The target is a DinB family protein from Alkalicoccobacillus.

Target sequence: MKEEIKELLNETFNGPDGTRSWYTETKKGSGLLGTIEGISAGDASTNLRGTTIAAHTHHTMYHITVCKNAIKKIDVKSDWGISWKIKDVSEDEWNEIKKGLEDEYKEFVDLIDQSELSSVTLRMILANLAHSAYHLGAIRQLVKEL

Starting binder: GSSIEEEFEEAFSKDEEALELFKKMMNMENYSPEEMLEVFKKYLKFLANGEDPEIGYLFVMFFDYLMEQLQ

Modelled complex:
């Protein structure tokens, strides 16, 4: 169970390991991290349909943090409004968000290994996986409009 | 008025597969982990394609709500 979940997370964030793919393209770097890697801060700050690639990326990172806290039973009040406030980023801010997303993904994978998969914990993990896949799709559509 | 969960259920009822996922997420103790993962695999491809942003956004709102309730 954990290995299957980690494979889907790996595809979502890093893309496929080789020629096999569930829902990304078959090429390397087709996941979230690869998709945003080649995007400049200027492009990430471009308003497209009332949002930006930076906003989607930051919200993805924020959701991982909220999910990790929930699994660890850390009582931190989430603020979804603040998760969407980042829309226009400097190059340094953009690099920090991209690295933050990568770090949060890695910490989430480690947390899965350390956790018992109760129905409650599994629901949180699957919700975060689906949330991350949604933002990958949203970012891919925005990239097409640059 | 109705509860937030009833509002989500009504909104998802427009898409039979989305409603199935919503109901399973609300009642995960009634389903095996393997069954839940299989249902999620079906939706991951849909979500990652970004072709139905209205349903995708509804799932984002629902997942945010779930995190609030499980804390």
């Amino acid at each position: 169970m954990k290995e299957e979940i980690k494979e889907l997370l790996n595809e979502t964030f890093n893309g496929p390991d080789g020629t096999r793919s569930w829902y990304t393209e078959t090429k390397k770097g087709s996941g979230l991290l690869g998709t945003i890697e080649g995007i400049s801060a200027g492009d990430a700050s471009t308003n497209l349909r009332g949002t930006t690639i930076a906003a989607h990326t930051h919200h993805t990172m924020y959701h991982i943090t909220v999910c990790k806290n929930a699994i660890k039973k850390i009582d931190v009040k989430s603020d979804w409004g603040i998760s969407w406030k980042i829309k226009d980023v400097s190059e340094d801010e953009w690099n920090e968000i991209k690295k933050g997303l990568e770090d949060e993904y890695k910490e989430f994978v480690d947390l899965i290994d350390q956790s018992e998969l109760s129905s409650v914990t599994l629901r949180m993990i699957l919700a975060n996986l689906a949330h991350s896949a949604y933002h990958l799709g949203a970012i891919r559509q925005l990239v097409k409009e640059l | 008025g109705s509860s937030i969960e009833e509002e989500f259920e009504e909104a998802f009822s427009k898409d039979e597969e989305a409603l199935e996922l919503f109901k399973k997420m609300m009642n995960m103790e009634n389903y095996s982990p393997e069954e839940m993962l299989e249902v999620f695999k079906k939706y991951l491809k849909f979500l990652a394609n970004g072709e139905d942003p209205e349903i995708g956004y509804l799932f984002v709102m629902f997942f945010d709500y779930l995190m609030e309730q499980l804390q």

All structures and binding effects described here were predicted by computation, and none is an experimental measurement.

## Trial 1

N49S/P53L was expected to enhance affinity and became the parent, the design against which the next edits were judged. At the end of binder helix 3, S49 kept the backbone hydrogen bond that asparagine had made with the target's Q141. In helix 4, P53 had made no lasting contact, whereas leucine reached the target's A138. That new hydrophobic contact was the likelier source of the gain, although the edits were not tested separately.

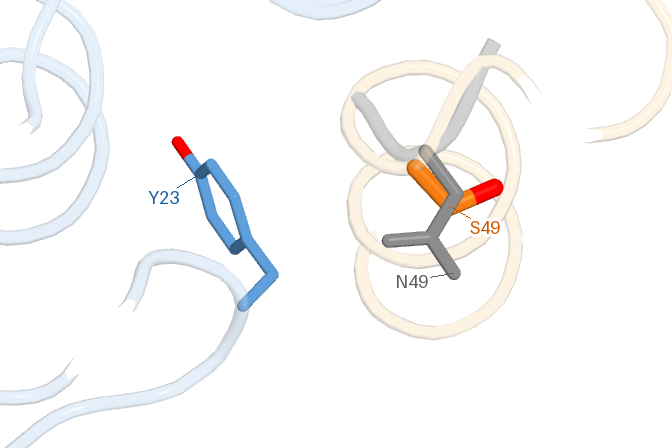
N49S near the target's Y23, with the old side chain in gray, the new one in orange and target residues in blue. Each close-up shows one of several predicted models, with close polar atoms joined by dashes; the text goes by what most predictions agree on, which may be fewer bonds.

## Trial 2

V60I/D64M, in binder helix 4, was predicted to be harmful and was set aside. V60 had lain against the target's H131 and Y134, but isoleucine kept only Y134. Methionine gave up D64's contact with the target's W80 and found no replacement. The start of binder helix 3 also came away from the target's M1 and L122, and these losses may have outweighed a new contact between binder F40 and target L129.

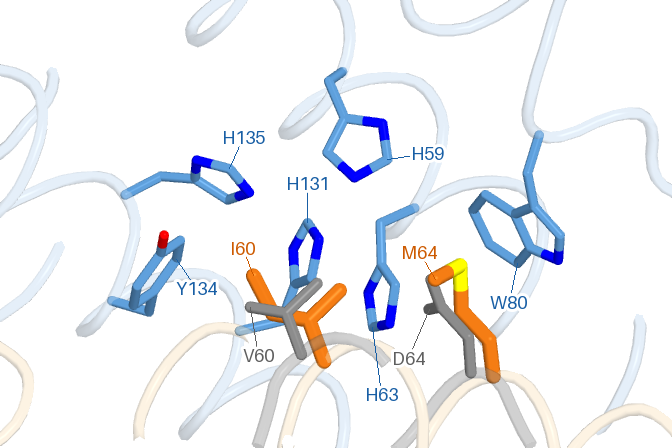
V60I/D64M with the target's W80, H131, Y134 and neighboring histidines.

## Trial 3

L37I/F40Y/D64N/L70H was expected to be a weaker binder and was not kept. In helix 3, I37 retained the target's M1 but lost E4, while Y40 added L129 and a hydrogen bond to the target's L126 backbone. In helix 4, N64 stayed against the target's W80, and H70 exchanged M124 for V120 and a hydrogen bond to R123. Burying polar groups costs them their water, which the new hydrogen bonds may not have repaid.

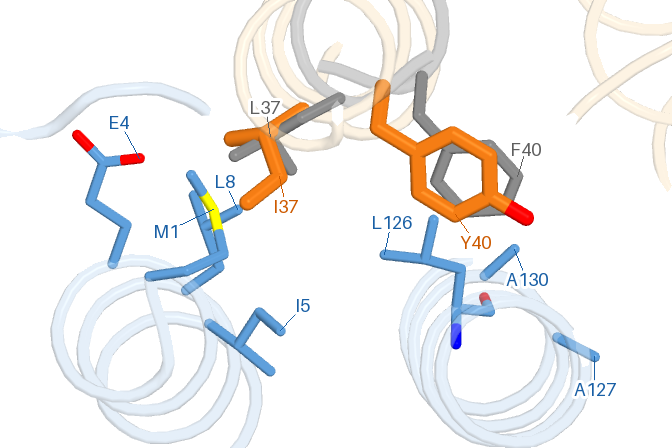
F40Y and L37I among the target's M1, E4, L8, L126 and A130.

## Trial 4

E51K/I55L/V60I/D64M was predicted to bind more tightly and became the parent. The binder shifted on the target. I60 again touched only the target's Y134, but position 64 now moved from W80 to A127, a nonpolar partner for methionine. Binder F40 gained target L129, Y43 gained A130, and L53 made a backbone hydrogen bond with Y134, while contacts with the target's M1, L122 and R123 were shed.

What separated this from trial 2 was E51K/I55L, in the binder's loop and helix 4. Neither position held a contact before or after, so their effect was presumably indirect, perhaps through charge or the seating of the helix.

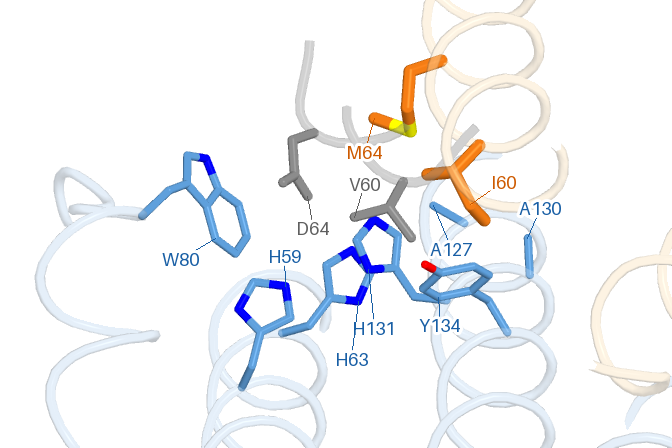
V60I/D64M with the target's W80, A127, H131 and Y134.

## Trial 5

L53S/F63Y, in binder helix 4, was expected to reduce affinity, and the parent stood. Serine lost both leucine's contact with the target's A138 and the backbone hydrogen bond to Y134, which it now only grazed. Position 63 moved from the target's L126 to A127 on becoming tyrosine. Each edit brought a hydroxyl to a nonpolar contact, so either could have been responsible.

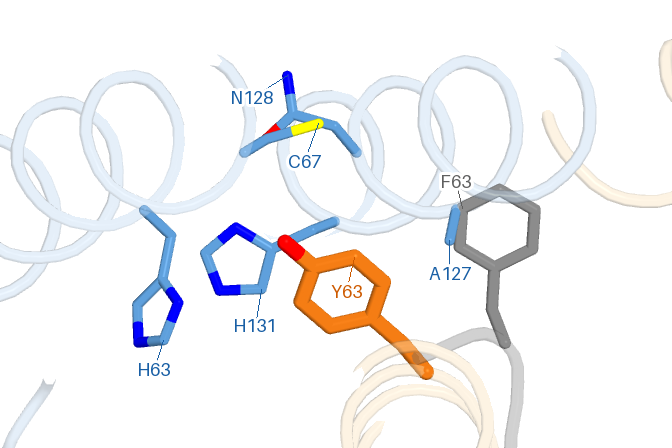
F63Y near the target's A127, N128 and H131, with the parent laid onto the new pose.

## Trial 6

F40H/K41Y, in binder helix 3, was predicted to be very harmful and was dropped. F40 had rested against the target's L126 and L129, and histidine held neither. Y41 met the target's L8 and W22 just as lysine had, and binder A48 gained a backbone hydrogen bond to target R140. The clearest suspect was the smaller, more polar ring at 40, a poor match for leucines.

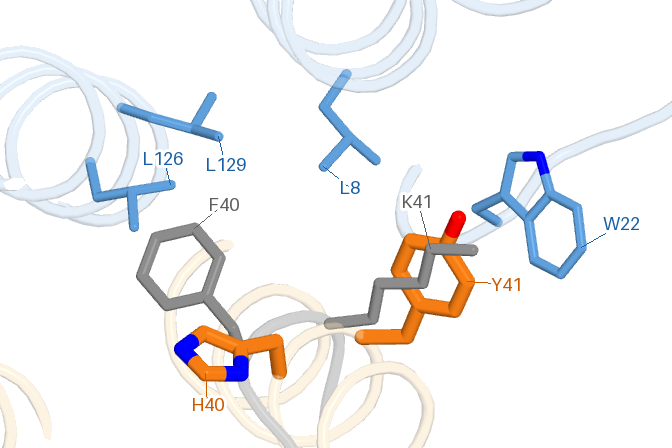
K41Y/F40H with the target's L8, W22, L126 and L129.

## Trial 7

L44K/M67H was expected to be a much weaker binder and was discarded. The variant could not be placed reliably on the target, so only the old contacts were informative. L44, in helix 3, had filled a hydrophobic site formed by the target's L8, Y23, L129, A130 and A133, where a lysine charge would probably be costly to bury. Replacing M67, which had lain along the target's R123 from helix 4, may have added to the damage.

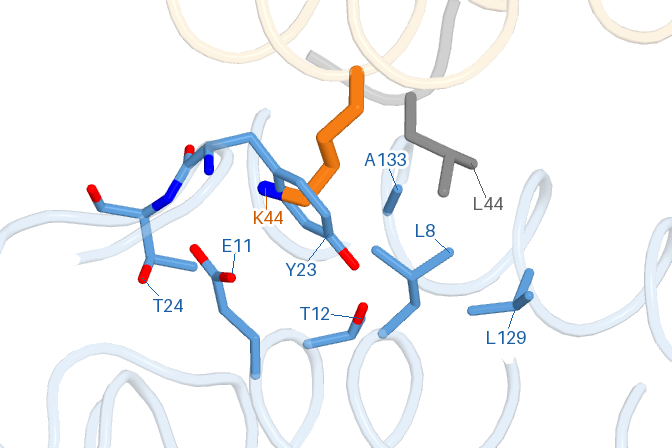
L44K among the target's L8, Y23, L129 and A133, with the variant laid onto the parent's pose.

## Trial 8

L47W/I60V was predicted to bind far more weakly and was not carried forward. In helix 3, tryptophan touched the same target residues as leucine: A130, A133 and Y134. In helix 4, V60 added the target's H131 to Y134. However, binder F40 lost target L129, and Y43 and L44 lost A130, even as peripheral contacts returned. The bulky indole may have propped helix 3 away from the flat, alanine-lined surface.

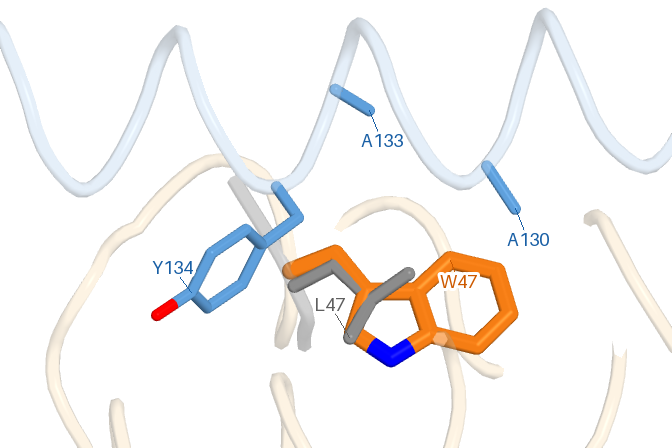
L47W against the target's A130, A133 and Y134.

## Trial 9

S49Q/F63A was expected to reduce affinity, leaving the parent unchanged. At the end of helix 3, S49 had by now only brushed the target's Q141, and glutamine restored the backbone hydrogen bond. In helix 4, alanine was too short to reach the target's L126 as F63 had, and binder A48 also lost target A133. The lost hydrophobic contacts plausibly mattered more than the recovered bond.

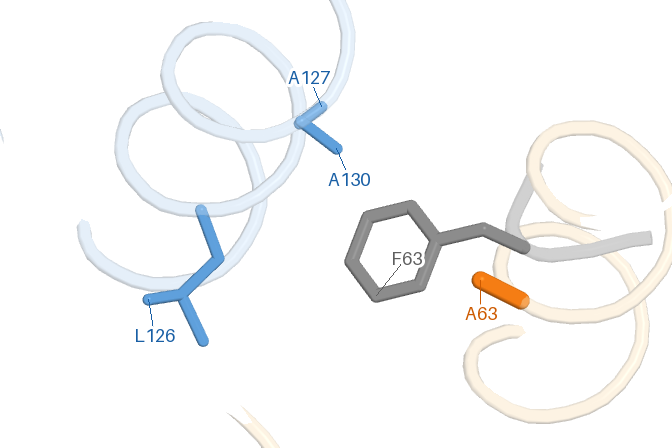
F63A beside the target's L126, A127 and A130.

## Trial 10

Y57R/I60V, in binder helix 4, was predicted to be harmful and was set aside. Y57 had leaned on the target's Y134, which arginine scarcely reached, while V60 again met both H131 and Y134. The binder shifted, regaining the target's M1, L122 and R123 but losing the Y43 contact with A130, the F63 contact with L126 and the L53 hydrogen bond. As in trial 8, contacts at the edge did not seem to compensate for losses at the center.

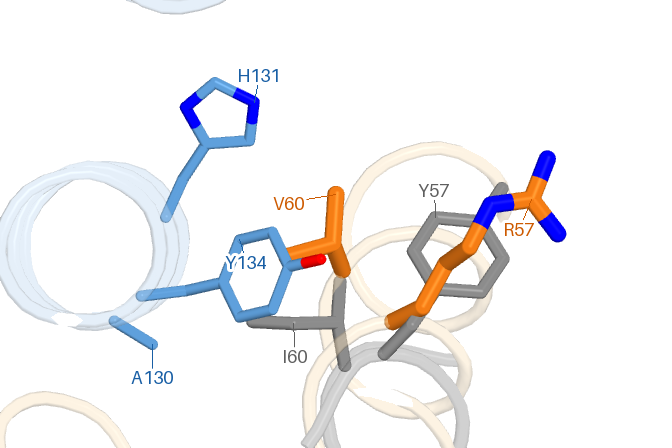
I60V and Y57R with the target's A130, H131 and Y134.

## Trial 11

L37F/F40S/G50A/Q71E was expected to bind more weakly and was not kept. In helix 3, position 37 spread from the target's E4 onto M1, I5, L8 and L126. However, S40 kept L126 without L129, and binder L44 lost target L8. In the loop, A50 settled on the target's G137, which glycine had only skimmed, and terminal E71 lost glutamine's faint contact with R123. A larger residue at 37 apparently could not make up for the other changes, notably the missing ring at 40.

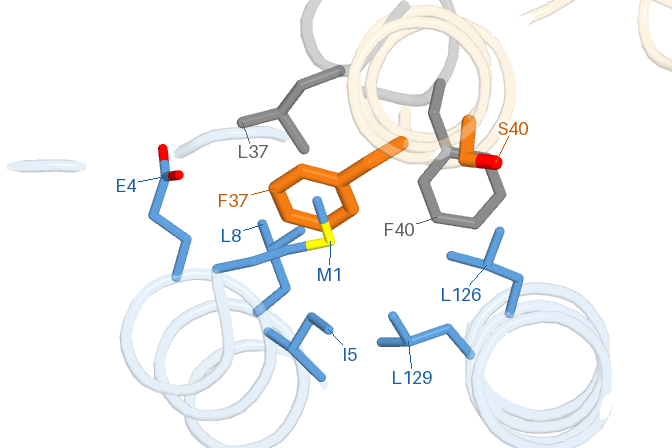
L37F and F40S among the target's M1, E4, I5, L8, L126 and L129.

## Trial 12

K41V/I60N was expected to be a weaker binder, and the parent stayed. In helix 3, valine preserved lysine's contacts with the target's L8 and W22. In helix 4, asparagine met the target's H131 in place of isoleucine's partner, Y134. Binder F63 and L70 picked up target A127 and R123, but trading a hydrophobic contact for a partly buried amide at 60 was the more probable influence.

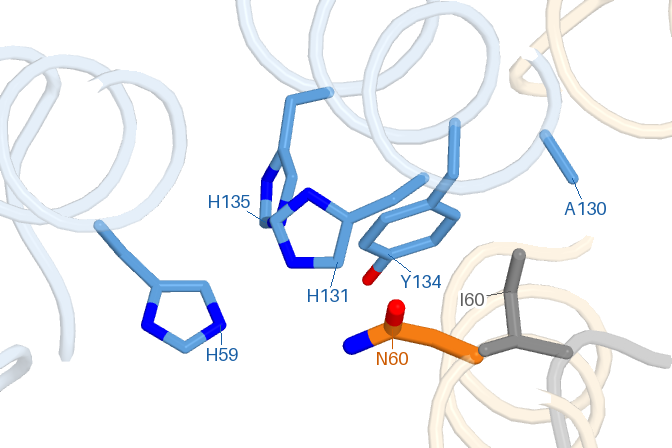
I60N near the target's H131, Y134 and H135.

## Trial 13

K41F/K45H/L47I/G50H was predicted to reduce affinity sharply and was discarded. No dependable binding arrangement emerged. In the parent's helix 3, K41 had touched the target's L8 and W22, K45 its Y23, and L47 its A130, A133 and Y134, while loop residue G50 lay close to G137 and Q141. Added rings and altered branching could have disturbed this whole face, but no single edit could be blamed.

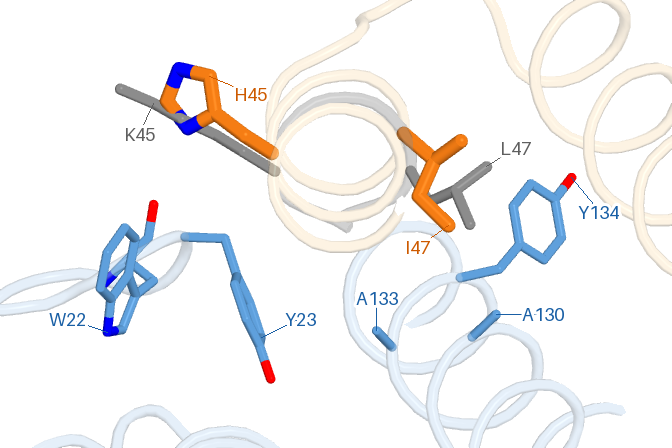
L47I and K45H with the target's W22, Y23, A130, A133 and Y134.

## Trial 14

S32T/Y57M/I60A/M67L was predicted to be harmless but no improvement, so the parent was retained. Loop position 32 remained off the interface. The binder shifted, and in helix 4, M57 left the target's Y134 for W80 and W84, A60 still touched Y134, and L67 left R123 for V66, C67 and M124. These new hydrophobic contacts may have balanced what helix 3 lost at the target's L129, A130 and A133.

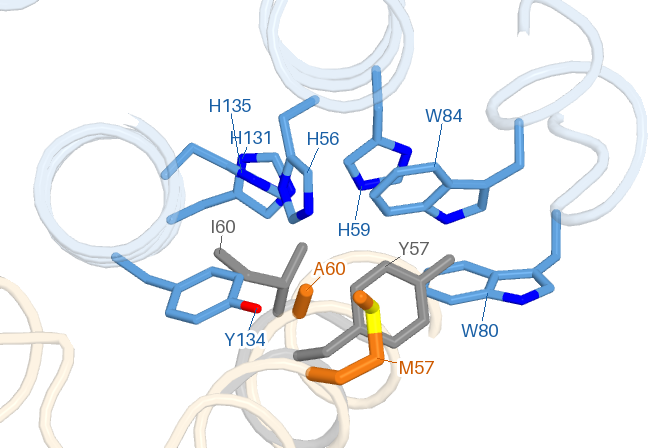
I60A and Y57M near the target's W80, W84, H131 and Y134, with the parent laid onto the new pose.

## Trial 15

A11I/Y43M was predicted to be helpful and became the parent. Position 11, in binder helix 1, made no contact with the target in either form. In helix 3, Y43 had rested against the target's A130, which methionine touched only lightly. The contacts did not explain the gain, though better packing within the binder was one possibility.

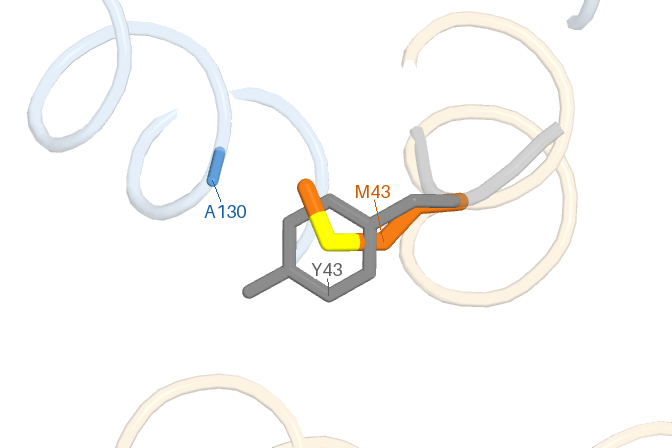
Y43M beside the target's A130.

## Trial 16

L53G/I60A, in binder helix 4, was expected to reduce affinity greatly and was dropped. Glycine, like serine earlier, lost the target's A138 and the backbone hydrogen bond to Y134. Alanine kept the target's Y134 but not H131, both of which I60 touched in this parent, and binder L44 lost target A133. Since A60 had been tolerated in another combination in trial 14, suspicion fell mainly on G53, which both removed a side chain and would tend to loosen a helix.

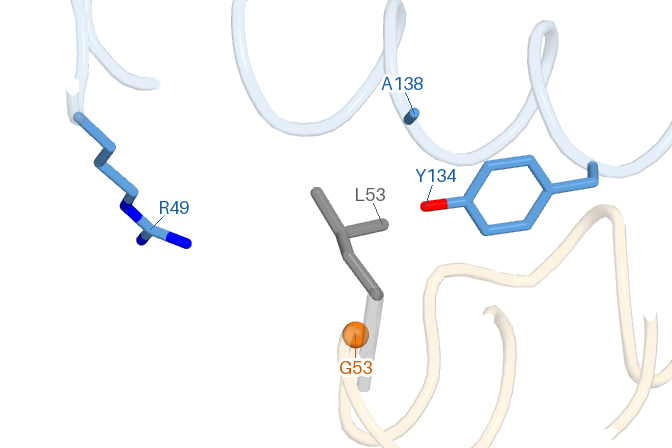
L53G near the target's R49, Y134 and A138.

## Trial 17

K24L/K41V was expected to be a stronger binder and became the parent. Position 24, in helix 2, stayed clear of the target. In helix 3, V41 offered the target's L8 and W22 a compact hydrophobic group in place of a flexible, charged one. Binder L37 also gained target W22, while L44 lost A130. This result pointed to I60N as the liability in trial 12, although K24L may have contributed here.

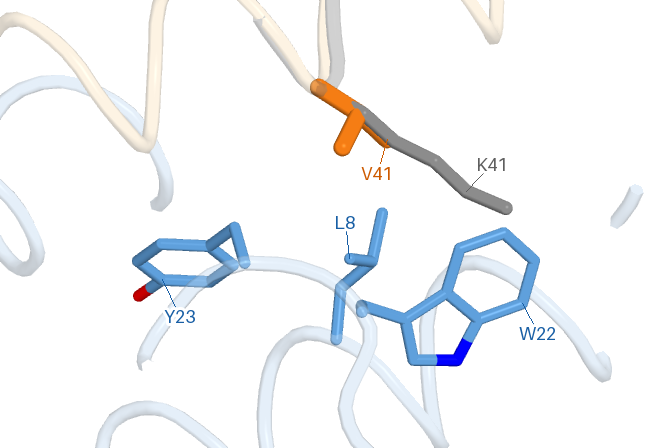
K41V with the target's L8, W22 and Y23.

## Trial 18

E34K/L66I was expected to leave affinity about the same and was not adopted. Neither position 34 in helix 3 nor position 66 in helix 4 held a contact with the target before or after. That probably explained why even a charge reversal made so little difference.

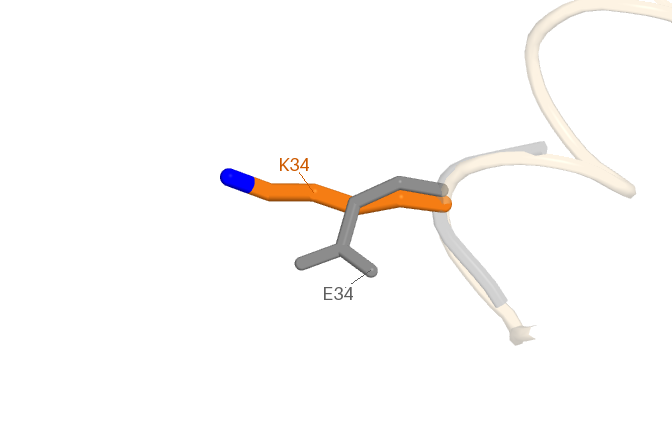
E34K, with no target residue close enough to be drawn.

## Trial 19

L44W/A48Y, in binder helix 3, was predicted to bind much more weakly and was set aside. Tryptophan kept the target's Y23 and A133 but lost leucine's reach to L8 and L129. Y48 kept the target's Y23 while exchanging A133 for L136 and R140. Binder L37 lost target W22 and L47 lost A133, despite some gains at A130 and R123. The two large rings were probably too bulky for a site that leucine and alanine had fitted closely.

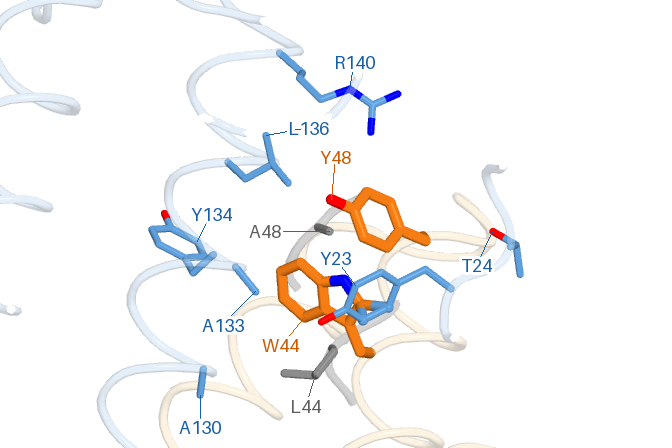
L44W/A48Y among the target's Y23, A133, L136 and R140.

## The final design and the target's preferences

The best design came from trial 17 and carried A11I/K24L/K41V/Y43M/N49S/E51K/P53L/I55L/V60I/D64M. It was predicted to bind far more tightly than the starting binder, with a confidently modelled interface.

Final binder: GSSIEEEFEEIFSKDEEALELFKLMMNMENYSPEEMLEVFVKMLKFLASGKDLELGYLFIMFFMYLMEQLQ

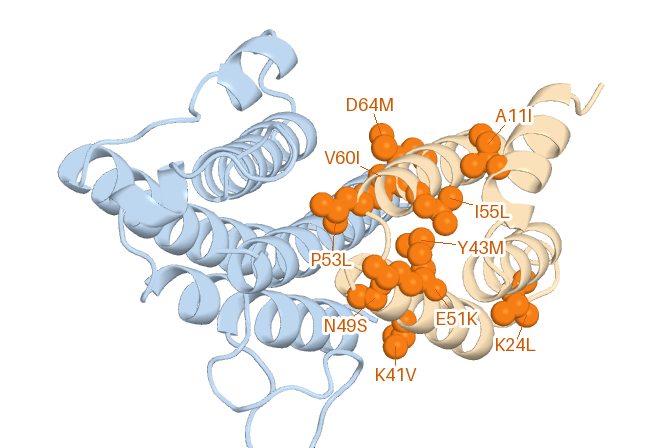
The final complex, with the target in pale blue, the binder in pale orange and side chains that differ from the start as orange spheres.

The predictions favored a close-fitting hydrophobic face built from binder helices 3 and 4, though the grouped edits left each position's preference an inference. In helix 3, the core was F40 against the target's L8, L126 and L129, L44 against L8, Y23, L129 and A133, and L47 against A130, A133 and Y134. A small residue, A48, suited the space by the target's Y23 and A133. Binder L37 and V41 covered the target's W22, and K45 lay along Y23 with a salt bridge to E25.

In helix 4, the predictions favored leucine at 53, for the target's A138 and a backbone hydrogen bond to Y134. They also favored nonpolar or aromatic residues at 57 and 60, with Y57 and I60 meeting the target's Y134 and I60 also reaching H131. Binder F63 covered the target's L126 and A130, while M67 and Q71 flanked R123.

The combinations to avoid, as modelled, put polar or charged groups at binder positions 40, 44 or 60, large rings at 44, 47 or 48, or short side chains at 53 or 63. Extra hydrogen bonds and peripheral contacts generally did not rescue designs that had given up hydrophobic fit at the center.